Reading nanobody edits against Gsl2998

The target is the Gsl2998 protein from Cyanophyceae: MATIHFEAEGTTAYVMDGTILRDAMLEKRIDLYKGMAKVLNCGGVGQCGTCIVDILSGIEHCSERTPVEDQKLRKKPATYRLACQTLVNGEVRVRSKP

The starting nanobody, numbered sequentially along its chain, is: QVQLQESGGGLVQPGGSLRLSCAASGSTISDKDLGWYRQAPGKQREPVAISLVGGITDYAEPVKGRFTISRDNAQNKVYLQMNSLKPEDTAVYYCWLLEMPTLRVSWGQGTQVTVSS

Modelled complex:
């Protein structure tokens, strides 16, 4: 069981270990792209490269960065992840749209 | 299980060009993010190029303007065109493919590129 604390929204999601962070955010109706071009099929890959979050705590419970993340987030702190490419396996605290 | 096999490496003089190929089997590449990494002797693997579904590409700073990643979805292959090669491009080049929804990365066996006069 993974516990995801959404800092800006003040809410918590309880999900299965191995859940994709973006899917948990959508289940809790956290706006990833409000006011932006609507995106996308992260399960089919592609345009999720703009769903950036900051892992405030619990990064050891997140899957390793992917090669896509290594390139796209090369100029960002190591705590920044793509929500569509991050699996959660424990307790984490997340800031959306950092 | 996705299997990746690189080819097209070799010995080339500075300023020369090579085209690397990566043949995929066990899955189609058309709906997958993919790219190239390289590893020089005694160094960690480093990114070279990415190709995302939807046509977005990006490159590491040392290779921008010299390398081009492309796909042939019909033949299930990805390419890296390497122009204006420099000795510092000497490395084993690996293609990779990101599997969804597992986020597992499949790596090829690598192909040696040596740039030397």

Every structure and binding effect described here comes from prediction, and none has been measured.

What happens when the binder's CDR2 takes D58E and Y59S together? D58 hydrogen-bonds to and rests against target Q71 and forms a salt bridge with target R74, while Y59 makes a backbone hydrogen bond with Q71.

Result: The pair is predicted to be neutral, so the starting design remains the running best. E58 makes a backbone hydrogen bond with target Q71 and a salt bridge with target K72. S59 only grazes Q71, but binder P47 now meets target D70 and Q71. Keeping an acid beside these basic residues may be what makes the exchange tolerable.

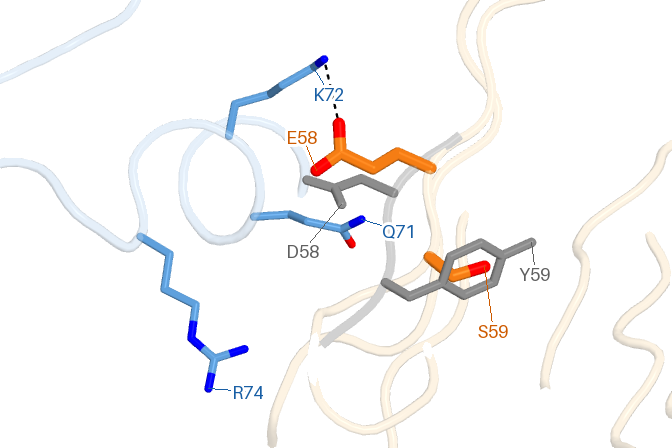
D58E and Y59S near target Q71, K72 and R74, with old side chains in gray, new ones in orange and target residues in blue. The close-ups each come from a single predicted structure, whose polar contacts are dashed; only those that persist from model to model count as bonds in the text.

What if the binder's D58, the partner of target Q71 and R74, reverses its charge through D58R?

Result: This edit is predicted to be strongly deleterious, and the variant cannot be placed on the target with confidence. A positive side chain would probably be repelled by target K72 and R74.

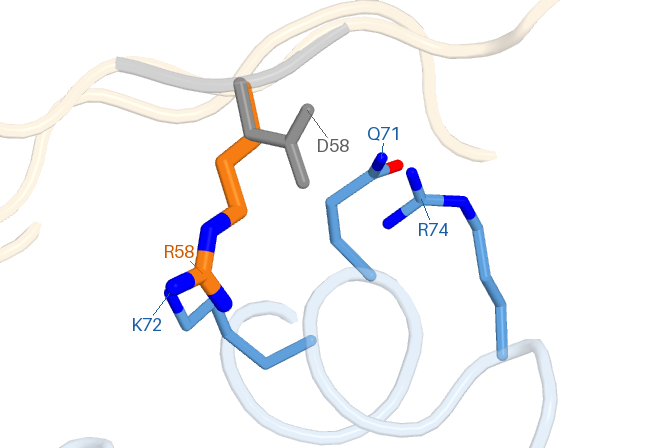
D58R laid onto the earlier design's pose, beside target Q71, K72 and R74.

How does D31Y fare in the binder's CDR1, where D31 has no consistent contact with the target?

Result: The prediction is deleterious, with no reliable binding pose. The contacts do not explain why.

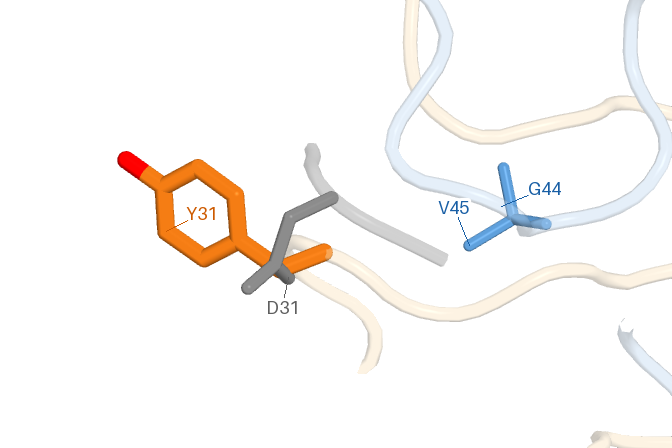
D31Y with target G44 and V45.

What comes of combining I56Q in the binder's CDR2 with M100Y in its CDR3? I56 only brushes target K72, and M100 only brushes target C84.

Result: Together they are predicted to be beneficial, and this variant becomes the running best. Y100 lies against target V45 and hydrogen-bonds to its backbone and to target Q85. Q56 makes only glancing contact with target Q47, C48 and K72. Tyrosine's ring and hydroxyl plausibly suit a patch that mixes nonpolar and polar groups, though the gain belongs to the pair.

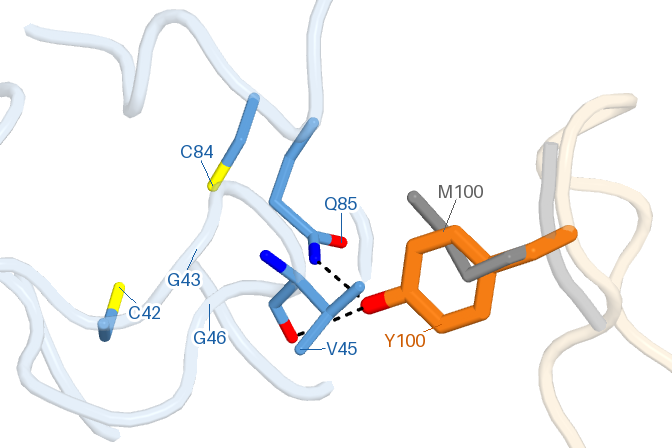
M100Y among target residues including V45, G46, C84 and Q85.

Suppose Y100S keeps a hydroxyl but removes the ring. How does the binder respond, given that Y100 contacts target V45 and Q85?

Result: A deleterious effect is predicted. S100 has no lasting contact with the target, and a new hydrogen bond from binder D33 to target Q85 does not compensate. Serine is probably too short to reach the surface that tyrosine covers.

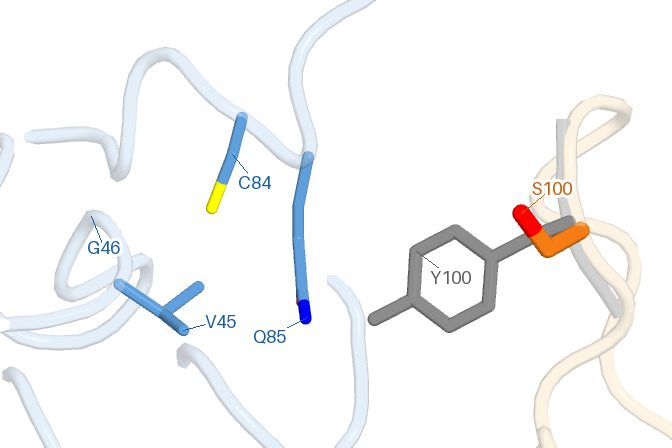
Y100S with target V45, G46, C84 and Q85.

What does P101R do next door in CDR3, where the binder's proline just skims target I20?

Result: On this background it is predicted to be deleterious. R101 also just skims I20, while binder Y100 loses its hydrogen bond to target Q85 and binder L52 loses contact with target Q47. Replacing proline may alter the loop, but these losses need not be the cause.

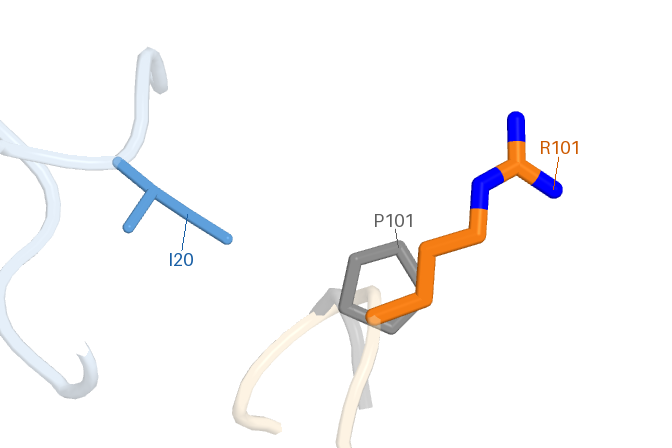
P101R near target I20.

What follows from I50V and D58Y in the binder's CDR2? Both original residues lean on target Q71, and D58 adds its hydrogen bond there and its salt bridge to target R74.

Result: The combination is predicted to be strongly deleterious and yields no dependable pose. Losing the acid at binder position 58 would fit the D58R outcome, but the smaller valine could also contribute.

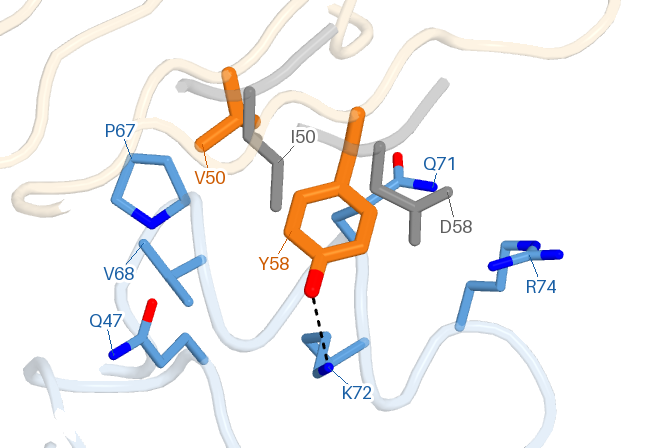
I50V and D58Y facing target residues including V68, Q71, K72 and R74.

How does the binder respond to L52F, a CDR2 edit that enlarges a leucine lying against target Q47 and V68?

Result: The edit is predicted to be beneficial and is carried forward into a new running best. F52 keeps those contacts and extends to target G46 and K72. Binder I50 now meets target V68, and binder D58 shifts its salt bridge from target R74 to K72, while binder E61 and K64 no longer interact with R74. The flat ring probably fits well between the target's loop at G46 and its helix at V68.

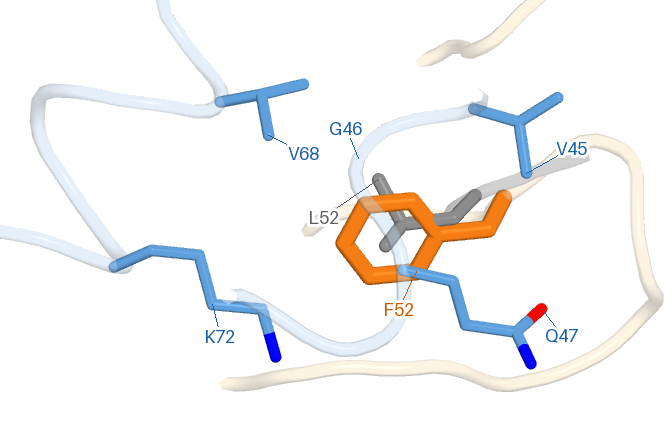
L52F with target V45, G46, Q47, V68 and K72.

What about F52Y together with L98P in CDR3? Binder F52 spans target G46, Q47, V68 and K72, and binder L98 sits against target T66.

Result: A large deleterious effect is predicted, and no convincing pose emerges. The added hydroxyl may fit poorly, or proline may distort the strand leading into CDR3; this variant cannot separate the two.

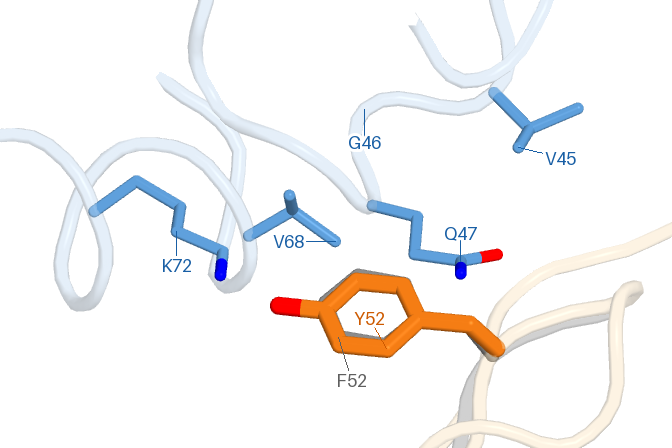
F52Y with target V45, G46, Q47, V68 and K72.

Where does E99N lead, removing a charge from a binder CDR3 residue that has no steady contact with the target?

Result: Alone, it is predicted to be deleterious. N99 makes no steady contact either, so the interface offers no explanation.

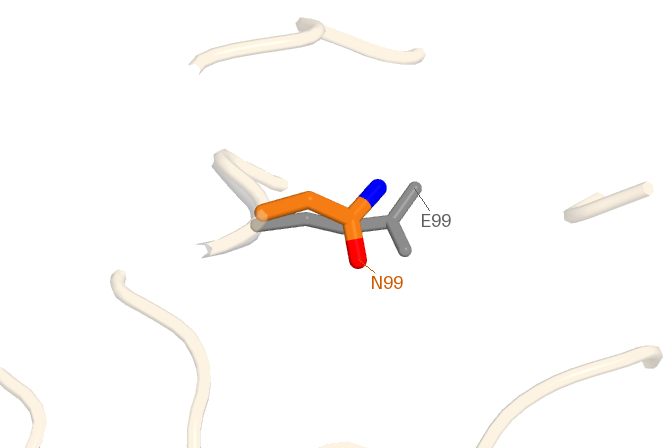
E99N, with no target residue close enough to be drawn.

What happens when D33N, E99N and P101R enter the binder at once? In CDR1, D33 rests on target V68. E99 has no regular partner, and P101 lightly touches target I20 and L87.

Result: The trio is predicted to be beneficial, and all three edits join the running best. N33 hydrogen-bonds to the backbone of target V45, and binder L103 gains contact with target I20. N99 and R101 remain peripheral, and binder Y100 stays against V45 but loses its hydrogen bonds. Asparagine can donate a hydrogen bond to a backbone carbonyl, as a charged aspartate cannot, which may help. Still, D33N is not tested alone, and the other two edits, each unfavorable singly, may behave differently in combination.

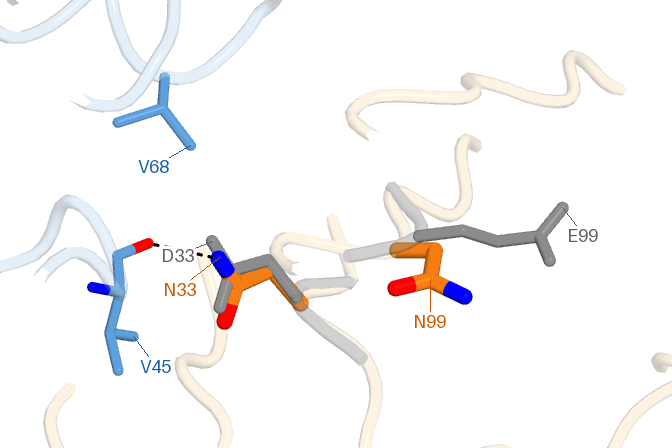
D33N and E99N, with target V45 and V68.

What is the effect of F52W with R101N? In the running best, binder F52 covers target G46, Q47 and V68, and binder R101 grazes target I20.

Result: This pair is predicted to be deleterious. W52 also reaches target K72, binder V53 meets target V45, and binder Q56 hydrogen-bonds to target Q47, while N101 still grazes I20. However, binder I50 parts from target V68 and binder D58 no longer packs against target Q71. The larger ring may displace its neighbors, although R101N could share responsibility.

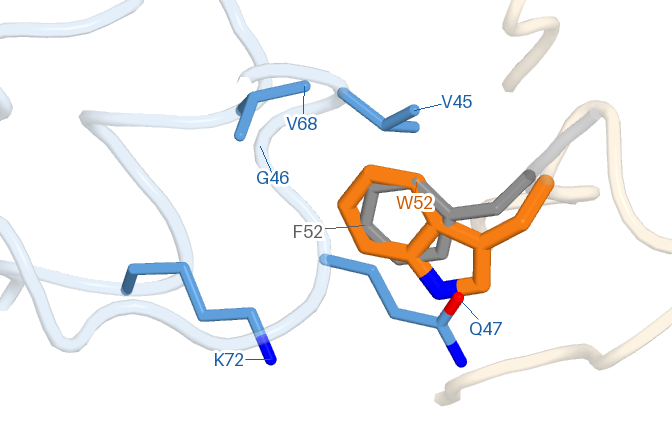
F52W with target V45, G46, Q47, V68 and K72.

How does L98Y play out in the binder's CDR3, where leucine now nestles against target T66 and V68?

Result: It is predicted to be strongly deleterious, leaving no trustworthy pose. The space beside T66 and V68 may be too tight for an aromatic ring.

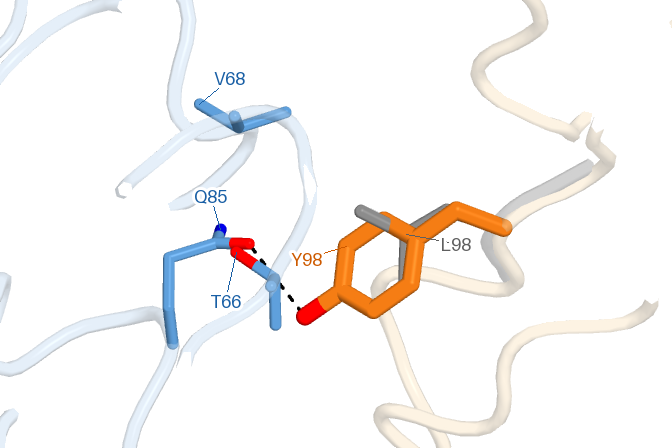
L98Y with target T66, V68 and Q85.

What if two binder CDR3 leucines turn polar, through L98Q and L103N? L98 contacts target T66 and V68, and L103 lies across target I20, C84, Q85, T86 and L87.

Result: The predicted effect is deleterious. Q98 hydrogen-bonds to target Q85 but leaves T66 and V68. N103 hydrogen-bonds to the Q85 backbone and retains packing only with target Q85 and L87. The new bonds apparently do not repay the lost nonpolar contact.

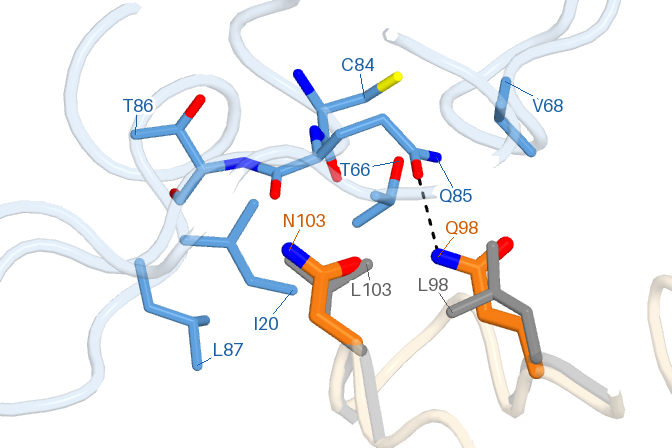
L98Q and L103N among target residues including I20, T66, V68, Q85 and L87.

How do F52M, Y100F and L103F perform together? Binder F52 contacts target G46, Q47 and V68, binder Y100 contacts target V45, and binder L103 covers target I20 and C84 through L87.

Result: The set is predicted to be strongly deleterious, and its pose is too uncertain to read. All the replacements are hydrophobic, so shape or the lost hydroxyl may matter, but no single edit can be blamed from this variant.

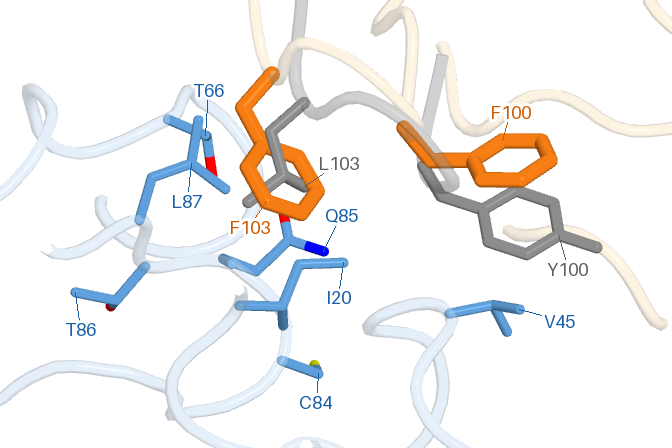
Y100F and L103F with target residues including I20, V45, Q85 and L87.

And what does F52M do alone, replacing the binder's ring against target G46, Q47 and V68?

Result: It too is predicted to be strongly deleterious, so it could account for much of the preceding loss. M52 touches the same residues, but binder I50 leaves target V68, binder P47 leaves target Q71, and binder D58 switches from target K72 back to R74. New contacts from binder N33 and G54 do not compensate. A rigid ring may hold this region in place better than a flexible chain.

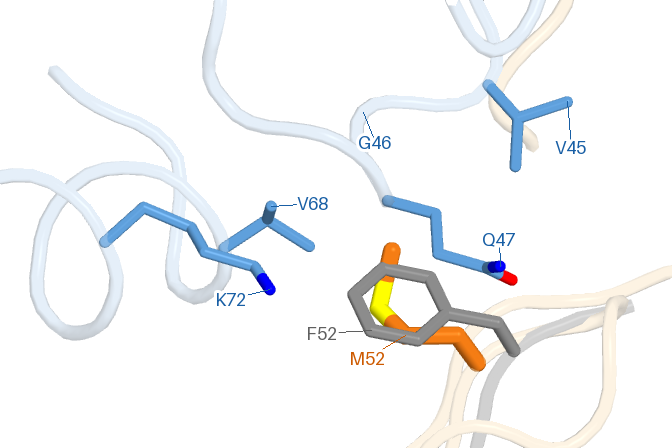
F52M with target V45, G46, Q47, V68 and K72.

What does G54K bring to the binder's CDR2, where glycine scarcely reaches target Q47?

Result: The edit is predicted to be neutral and is not kept. K54 hydrogen-bonds to the backbone of target C42 and lies along target V45 and Q47, and binder V53 gains contact with V45. The cost of ordering a long, flexible side chain may offset these additions.

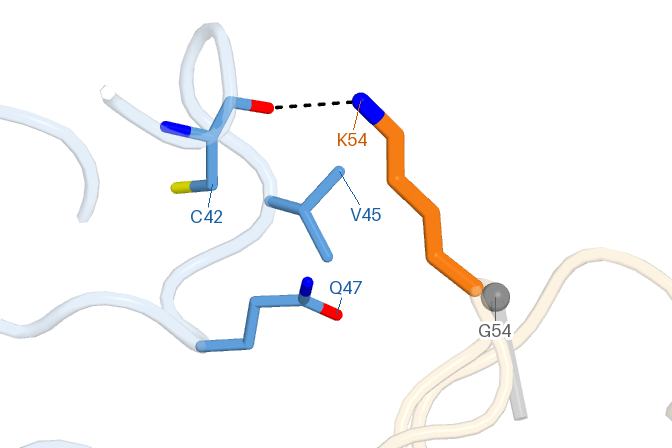
G54K with target C42, V45 and Q47.

The overall best design carries D33N, L52F, I56Q, E99N, M100Y and P101R. It is predicted to be much better than the start, with moderate confidence in its modelled interface. Its sequence is: QVQLQESGGGLVQPGGSLRLSCAASGSTISDKNLGWYRQAPGKQREPVAISFVGGQTDYAEPVKGRFTISRDNAQNKVYLQMNSLKPEDTAVYYCWLLNYRTLRVSWGQGTQVTVSS

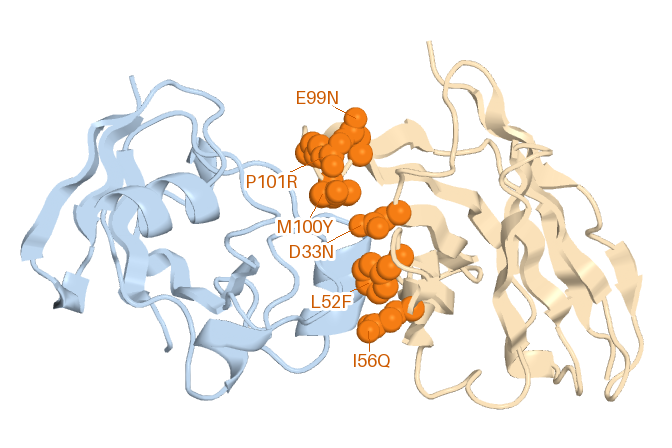
The final complex, with the target in pale blue, the binder in pale orange and side chains that differ from the start as orange spheres.

What, then, does this target want from a binder? The predictions favor phenylalanine at binder position 52, between target G46, Q47 and V68, and an acid at 58 beside target Q71, K72 and R74. They favor tyrosine at 100 against target V45, leucine at 98 against target T66 and V68, and leucine at 103 over target I20 and C84 through L87. Asparagine at 33 bonds to the target's V45 backbone, though its support comes only from a combined variant. Binder Y37, W96, V105 and W107 surround target P67, with Y37 also bonding to target D70, but none of them is varied here.

The predictions disfavor arginine at binder position 58, methionine at 52, serine at 100, tyrosine at 31 or 98, and making both CDR3 leucines polar. They favor well-fitted side chains over extra contacts for their own sake, and suggest judging peripheral edits, such as those at 99 and 101, in the combination in which they will be used.